# Shaping a minibinder against ParE

A phenylalanine on a helix of the target offers its aromatic ring to any approaching binder. Around it lie a hydrophobic patch, several charged side chains and the open edge of a β-strand. The target is the plasmid stabilization system protein ParE from Mucilaginibacter.

Target sequence: MIYEVIFRLKAEKDLEDIQDYYNKTLPILTDKFFLEFFGTMKFVEREPQLFQIRYQSIRIAPLYQFPYGIHYKEAKNKIIVYRVLHTKRYFK

The 86-residue starting binder: QDLEDLLSNPKKRKYVKNNLREFIELYEKFENGGFNVYVVEDDDDDEDFDVSELSEEQRERAYRFMRKLMNRAFPTARRLLRELEQ

The two are predicted to dock like this:
Amino acid sequence: MIYEVIFRLKAEKDLEDIQDYYNKTLPILTDKFFLEFFGTMKFVEREPQLFQIRYQSIRIAPLYQFPYGIHYKEAKNKIIVYRVLHTKRYFK
Amino acid sequence: QDLEDLLSNPKKRKYVKNNLREFIELYEKFENGGFNVYVVEDDDDDEDFDVSELSEEQRERAYRFMRKLMNRAFPTARRLLRELEQ
């Protein structure tokens, strides 16, 4: 239950870019994106090994309503979020 | 057409309701100080570090960042959950 959640700076930047993108497009989408993002993070915290490893020990938890995935690793009692990327950018 | 039309799909509606409940539960935990979050530099070999080595500044940065995003989404989450539960 008690995981330390660690965002890499690149992941924080990814989220800021997503916020800026949706704010310019339709601000309600920003709200909906982050509500699903955090709900998905809570699911990852509860079941960190559900999603298969995709590359370099990184797992991807996809969002259902938005074409984004949370790129993370679980280690001991840590969830380390490396990137939050559009599905077309997963391996960049 | 509005994003509300996307919520008319039964499987999507159930997923969204569950996701909203998870978010609201997380938000309440966060407001009560029960959430441990940090932001760390990208250019470190971070798999070797211990969480006890993280600074209060790294925690405070993550907390401010997440609070801003969560507070923004919370009123919408409450409204959508009310609409979906009727």
């Amino acid at each position: 239950m008690i995981y330390e959640v660690i965002f890499r700076l690149k992941a924080e930047k990814d989220l800021e870019d997503i916020q800026d993108y949706y704010n310019k497009t339709l601000p309600i989408l920003t709200d909906k994106f982050f509500l699903e993002f955090f709900g998905t993070m809570k699911f990852v915290e509860r079941e960190p090994q559900l999603f298969q490893i995709r590359y370099q020990s990184i797992r991807i938890a996809p969002l259902y309503q938005f074409p984004y995935g949370i790129h993370y690793k679980e280690a001991k009692n840590k969830i380390i979020v490396y990137r939050v990327l559009h599905t077309k950018r997963y391996f960049k | 057409q509005d994003l509300e039309d996307l919520l008319s799909n039964p499987k999507k509606r159930k997923y969204v309701k569950n996701n909203l409940r998870e978010f609201i539960e997380l938000y309440e935990k966060f407001e009560n100080g029960g959430f441990n979050v940090y932001v760390v530099e990208d250019d470190d070999d971070d798999e070797d570090f211990d969480v006890s080595e993280l600074s209060e500044e790294q925690r405070e940065r993550a907390y401010r960042f997440m609070r801003k995003l969560m507070n923004r989404a919370f009123p919408t989450a409450r409204r959508l959950l009310r609409e979906l539960e009727q």

The binder's second and third helices meet over that ring, target Phe38, while its strand pairs with the target's strand. All structures and outcomes here are computed rather than measured, so every statement about binding is a prediction from a modelled interface. Changes are always to the binder.

## The helices around the hydrophobic patch

What does Val51Ile/Leu69Phe do, enlarging a loop residue and one in the third helix? Predicted binding is unchanged, and the starting design stays the running best. Ile51 keeps valine's contacts. Phe69 still rests on target Phe34 and Phe38 and also reaches Leu15, Glu16 and Gln19, so touching more of the target need not bring a gain.

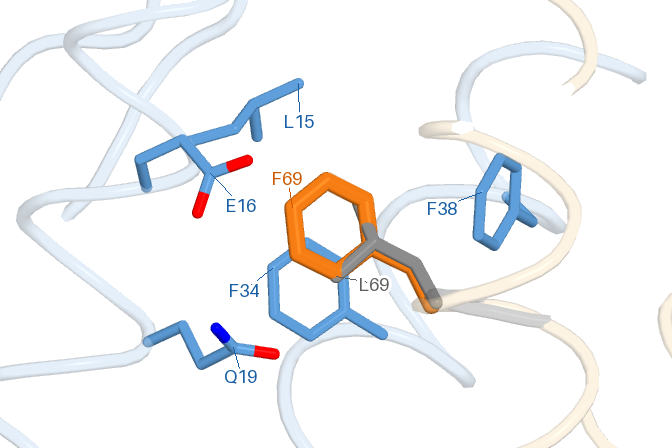
Leu69Phe, with the old side chain in gray, the new one in orange, and target Leu15, Glu16, Gln19, Phe34 and Phe38 in blue. Only one of the repeated predictions is pictured each time, with dashes for its possible hydrogen bonds; the text goes by what most predictions agree on, which may be fewer bonds.

How does Leu26Met fare in the second helix? It is predicted to be tolerated, without benefit, and is not kept. The longer, flexible methionine preserves leucine's packing against target Phe38 and Lys42 and adds Met41.

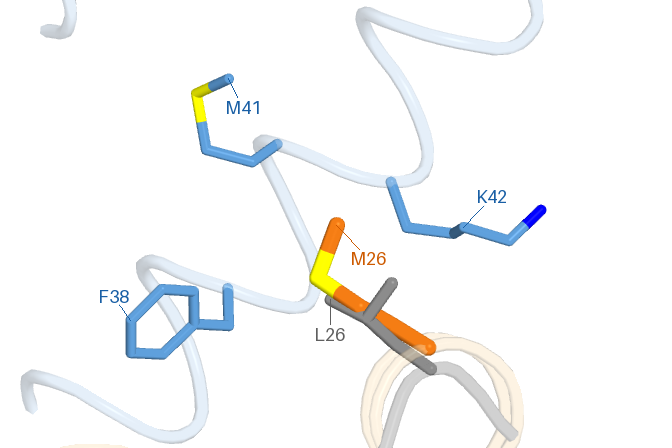
Leu26Met beside target Phe38, Met41 and Lys42.

And Phe65Met, in the third helix? Predicted affinity rises, making this the running best. The ring lay against target Glu12 and Leu15; methionine keeps both and reaches Phe7. A flexible hydrophobic chain probably fits this junction of target strand and helix better than a rigid ring.

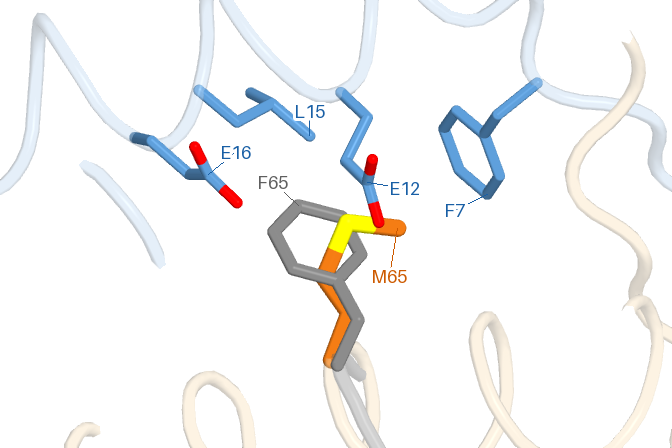
Phe65Met among target Phe7, Glu12, Leu15 and Glu16.

What happens next door with Met66Gln? The modelled interaction gets much weaker, so methionine stays. Met66 touched target Phe7 and Phe38, whereas glutamine touches only Phe38. The two side chains are similar in length, which suggests that the cost comes from putting a polar amide in an aromatic environment.

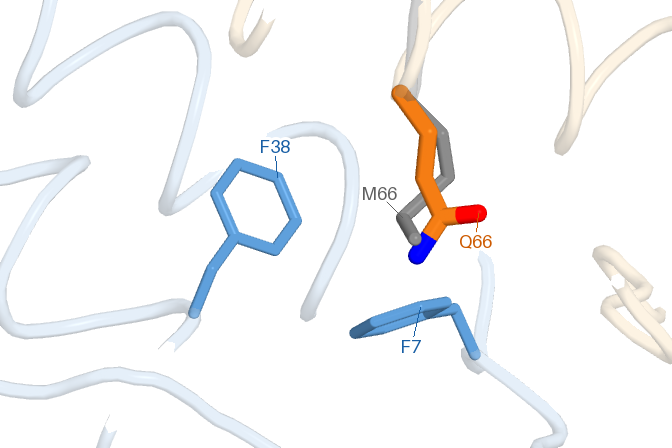
Met66Gln with target Phe7 and Phe38.

What follows from Glu22Asp/Leu80Met, one change in each of these helices? Predicted binding is improved, and both are carried forward. The shorter Asp22 keeps the salt bridge to target Arg46 but gives up the one to Lys42. Leu80 only grazed target Leu35, while Met80 lies against Lys32. Either change could be responsible.

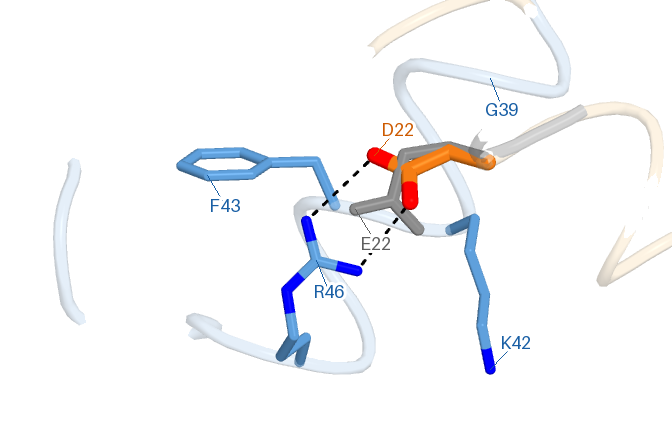
Glu22Asp facing target Gly39, Lys42, Phe43 and Arg46.

## The strand, its loops and the flanking helices

How does the design respond to Phe35Val/Tyr38Phe/Lys68Arg? The combination is predicted to be advantageous and becomes the running best. The binder's new Phe38 retains the backbone hydrogen bonds to target Val5 and Phe7 and leans on Ile6. Val35 loses a faint contact with target Tyr3, and Arg68, like the lysine, hardly reaches the target. Better strand packing is plausible, but no change is isolated.

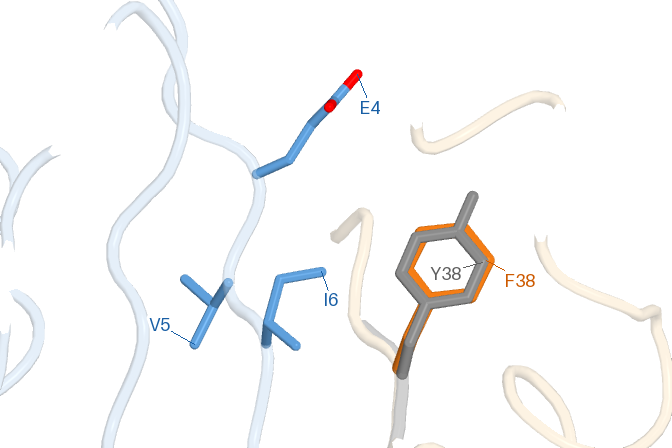
Tyr38Phe alongside target Glu4, Val5 and Ile6.

What about Tyr15Lys/Val16Leu/Asp46Ala, in the second helix and the loop after the strand? Predicted affinity falls, and the variant is set aside. Tyr15 hydrogen-bonded to target Glu36 and lay against Tyr64; lysine merely brushes Tyr64. Leu16 has no stable contact. Ala46 gains contacts with target Lys78 and Ile80, apparently too little to compensate.

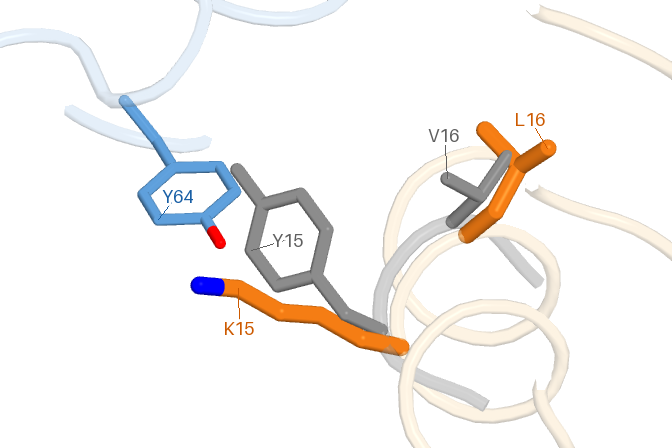
Tyr15Lys/Val16Leu near target Tyr64, with the old binder laid onto the new pose.

Where does Val37Gln/Glu41Asp/Phe49Tyr lead, in the strand and that same loop? Predicted binding is sharply reduced, and none is kept. Gln37 hydrogen-bonds to target Glu45 and Asp41 forms a salt bridge with Arg8, but Tyr49 loses the packing on target Ile6 and Lys78. Target Val5 and Phe7 also acquire new backbone partners, suggesting a less favorable strand pairing.

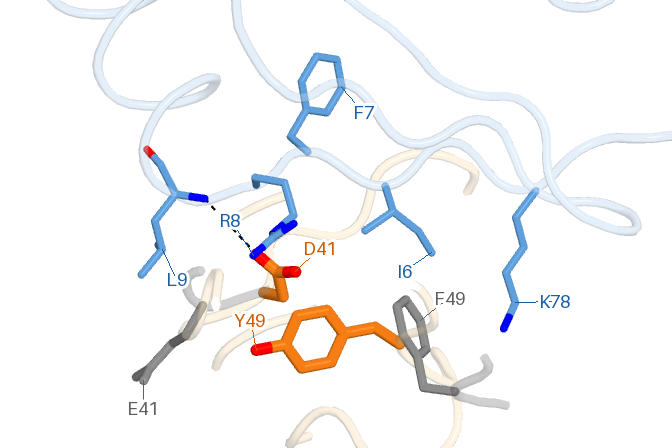
Glu41Asp/Phe49Tyr with target Ile6, Phe7, Arg8, Leu9 and Lys78.

What would you expect of Leu20Gln/Asp22Met/Met70Val, back in the helices? It is predicted to be very damaging and is dropped. Met22 lies against target Arg46 but cannot form aspartate's salt bridge. Gln20 brings a polar group to target Leu35, and Val70 offers target Phe38 a smaller side chain. Each could contribute.

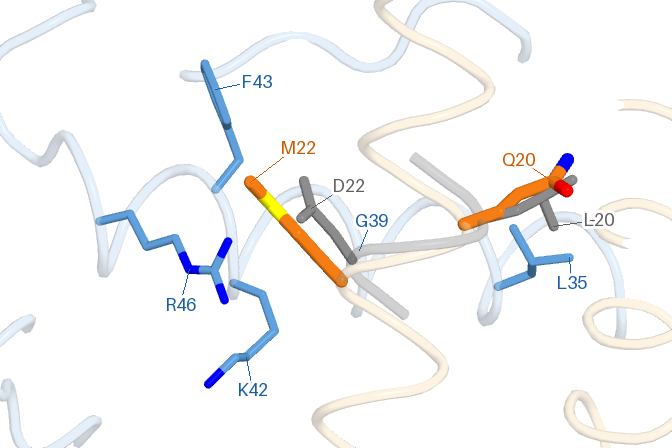
Asp22Met and Leu20Gln with target Leu35, Gly39, Lys42, Phe43 and Arg46.

What comes of removing three charges with Lys29Gly/Glu47Asn/Arg68Pro? Predicted affinity holds level, and the running best stands. Asn47 loses the salt bridge to target Lys73, Gly29 removes a positive charge near target Lys42, and Pro68 makes no lasting contact. These effects may cancel, though the contacts do not explain why glycine and proline, both poor helix formers, are accommodated.

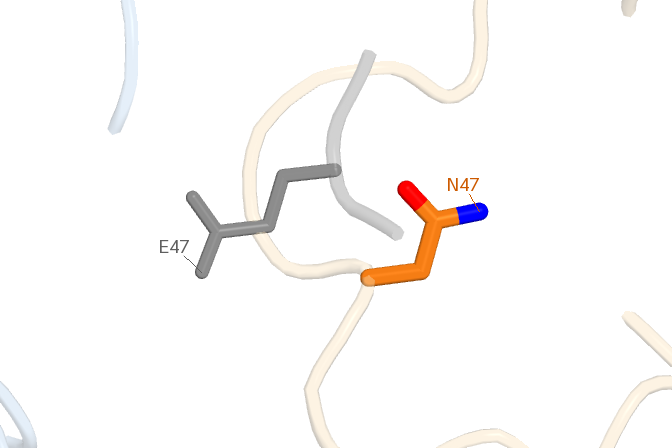
Glu47Asn, with the old binder laid onto the new pose and no target residue close enough to draw.

## The helical face and its polar rim

How do the helices take Phe23Arg/Met65Ile? Predicted affinity falls steeply, and the variant is discarded. Phe23 had covered target Leu35 and Phe38, and Met65 had reached Phe7, Glu12 and Leu15. The variant cannot be placed reliably, so its contacts are unknown. A charge on the hydrophobic patch is a likely problem, though the branched isoleucine may also fit poorly.

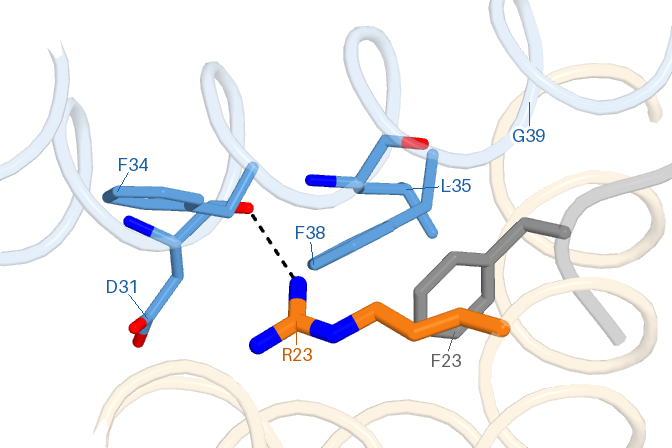
Phe23Arg with target Asp31, Phe34, Leu35, Phe38 and Gly39.

What is the effect of Val16Ile/Leu26Phe/Glu47Leu? The modelled interaction stays about as strong, so nothing is adopted. Ile16 settles against target Gln65, and Phe26 adds target Tyr3 to leucine's contacts. Leu47 still touches target Lys73 without the salt bridge, again suggesting that this charge pair is dispensable.

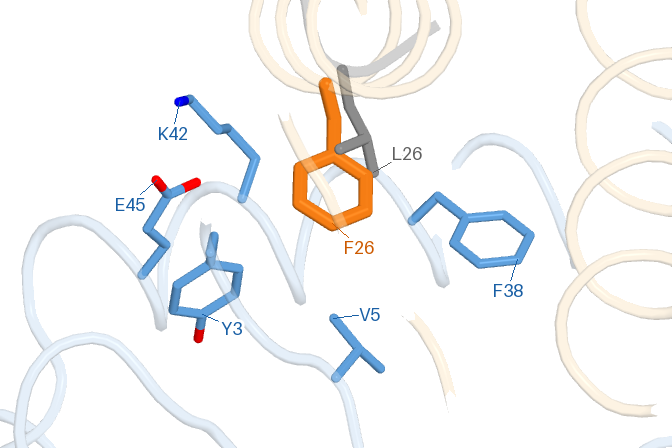
Leu26Phe among target Tyr3, Val5, Phe38, Lys42 and Glu45.

And if the variant is Asp22Leu/Met66Ser/Arg72Tyr? Predicted binding is greatly reduced, with no dependable arrangement of the complex, and the running best remains. Arg72 had hydrogen-bonded to target Asn23 and the Pro27 backbone and paired with Asp31, a network tyrosine is unlikely to reproduce. The variant also removes the acid facing target Arg46 and the methionine on target Phe38, so the cause cannot be assigned.

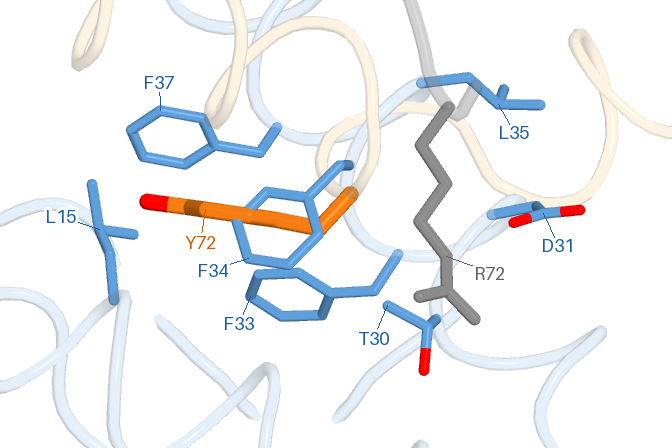
Arg72Tyr near target Thr30, Asp31, Phe34 and Leu35, with the variant laid onto the earlier design's pose.

What does Tyr15Met/Val37Gln/Asp42Tyr do across helix, strand and loop? It makes the modelled interaction far weaker and is not retained. Asp42 had paired with target Arg8 and hydrogen-bonded to the backbone of Leu9 and Lys10, a job suited to a small carboxylate. Tyrosine only touches Leu9. Met15 loses the bond to target Glu36, and Gln37 again pairs with the backbone of target Val5.

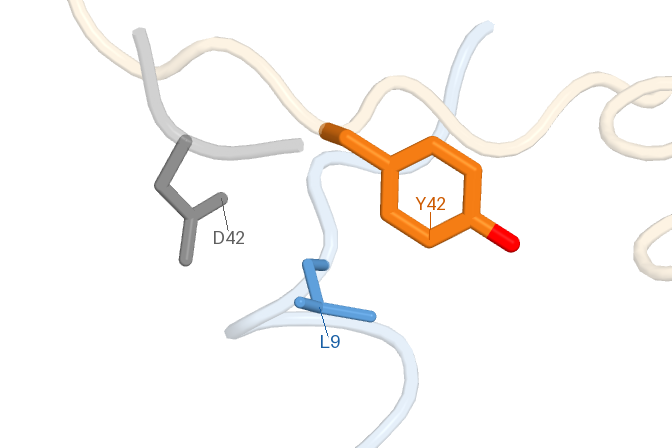
Asp42Tyr beside target Leu9, with the old binder laid onto the new pose.

How does Lys12Tyr/Phe23Trp/Arg72Asn compare? Predicted affinity is much lower, and the changes are dropped. Trp23 still covers target Leu35 and Phe38, but Tyr12 only skims target Tyr64, and the short Asn72 loses arginine's network. Binder Tyr15 and Asn19 also lose hydrogen bonds to target Glu36, perhaps because the bulkier rings displace their helix.

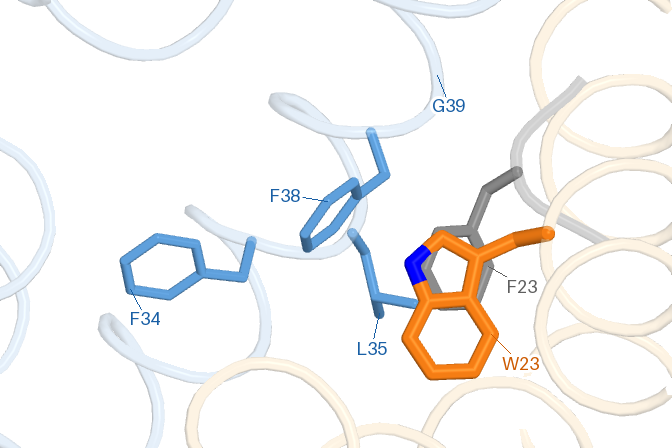
Phe23Trp against target Phe34, Leu35, Phe38 and Gly39.

What of Glu47Arg/Arg61Thr/Arg72Asn, in the loop and third helix? This set is predicted to be damaging and is left behind. The salt bridges to target Lys73, Glu12 and Asp31 all give way to glancing contacts. Glu47 has been replaced before without net cost, which points toward the lost arginines, although Arg47 might also be repelled by target Lys73.

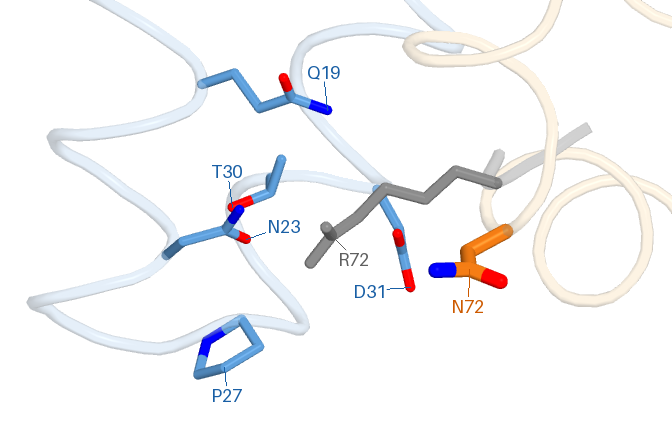
Arg72Asn with target Gln19, Asn23, Pro27, Thr30 and Asp31.

Where does Tyr15Glu/Val39Gln/Arg72Tyr land? Predicted affinity drops a long way, leaving the running best in place. No trustworthy complex emerges, so only the old contacts offer clues. Glu15 would face the like charge of target Glu36, Gln39 replaces a compact side chain on target Leu9 and Glu12, and target Asp31 again loses its arginine partner.

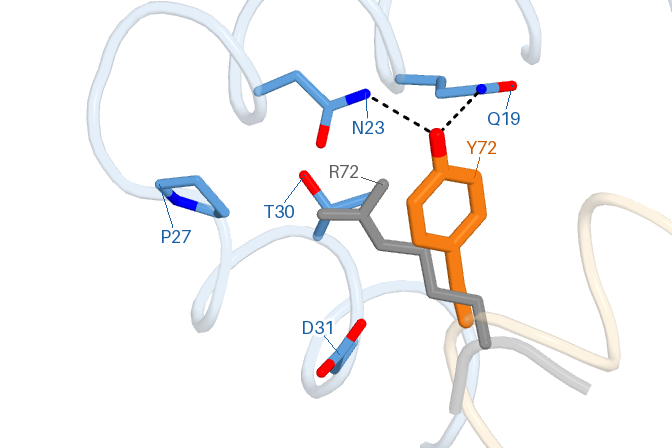
Arg72Tyr with target Gln19, Asn23, Pro27, Thr30 and Asp31.

What happens with Asn19Gln/Leu20Ile/Arg61Leu, all in helices? The trio is predicted to be tolerated but is not carried forward. Gln19 gives up target Glu36 while bonding to the Thr40 backbone, and Ile20 keeps a hydrophobic contact with target Leu35. Leu61 loses the salt bridge to target Glu12, suggesting that Arg61 matters less than Arg72.

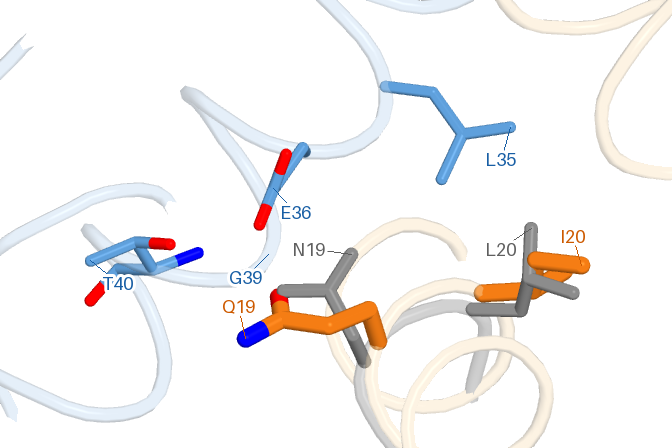
Asn19Gln/Leu20Ile beside target Leu35, Glu36, Gly39 and Thr40.

How does Tyr15Trp/Lys29Asn/Val51Trp fare? Predicted binding is reduced, and the variant is not kept. Trp15 still lies on target Glu36 and Tyr64 but lacks tyrosine's hydrogen bond, and Asn29 has no stable contact. Trp51 leaves target Glu4 and spreads over Ile6, Arg8, Lys78 and Ile80. That added surface may not repay the contacts lost along the second helix.

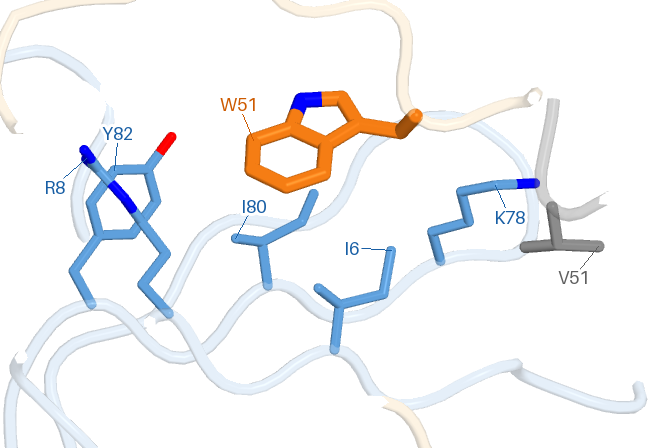
Val51Trp with target Ile6, Arg8, Lys78, Ile80 and Tyr82, the old binder laid onto the new pose.

## The whole interface

The best design overall carries Glu22Asp/Phe35Val/Tyr38Phe/Phe65Met/Lys68Arg/Leu80Met. Its predicted affinity is far higher than that of the start, and its interface is modelled with confidence.

Its sequence: QDLEDLLSNPKKRKYVKNNLRDFIELYEKFENGGVNVFVVEDDDDDEDFDVSELSEEQRERAYRMMRRLMNRAFPTARRMLRELEQ

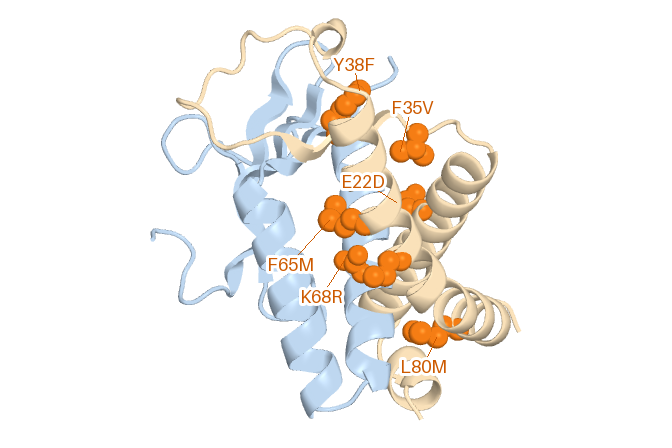
The final complex, with the target in pale blue, the binder in pale orange and the side chains that differ from the start as orange spheres.

What, then, does ParE want from a binder? The predictions favor hydrophobic cover for target Phe34, Leu35 and Phe38, supplied by binder Phe23 and Met66 with positions 20, 26, 69 and 70 around them. The clearest evidence comes from single changes: methionine is preferred to phenylalanine at 65 and strongly preferred to glutamine at 66. Beside this patch, the favored design pairs its strand with target Val5, Phe7 and Leu9, and covers target Ile6 with binder Phe38, Val40 and Phe49.

At the rim, where the evidence comes from combined changes, the predictions favor binder Tyr15 for target Glu36, an acid at 22 for target Arg46, Asp42 for target Arg8 and the adjoining backbone, and Arg72 for target Asn23 and Asp31. Binder positions 26, 47, 61 and 68 appear more forgiving. The predictions argue against putting polar or charged groups on the hydrophobic patch, disturbing the strand pairing, and trading well-placed hydrogen bonds for bulk.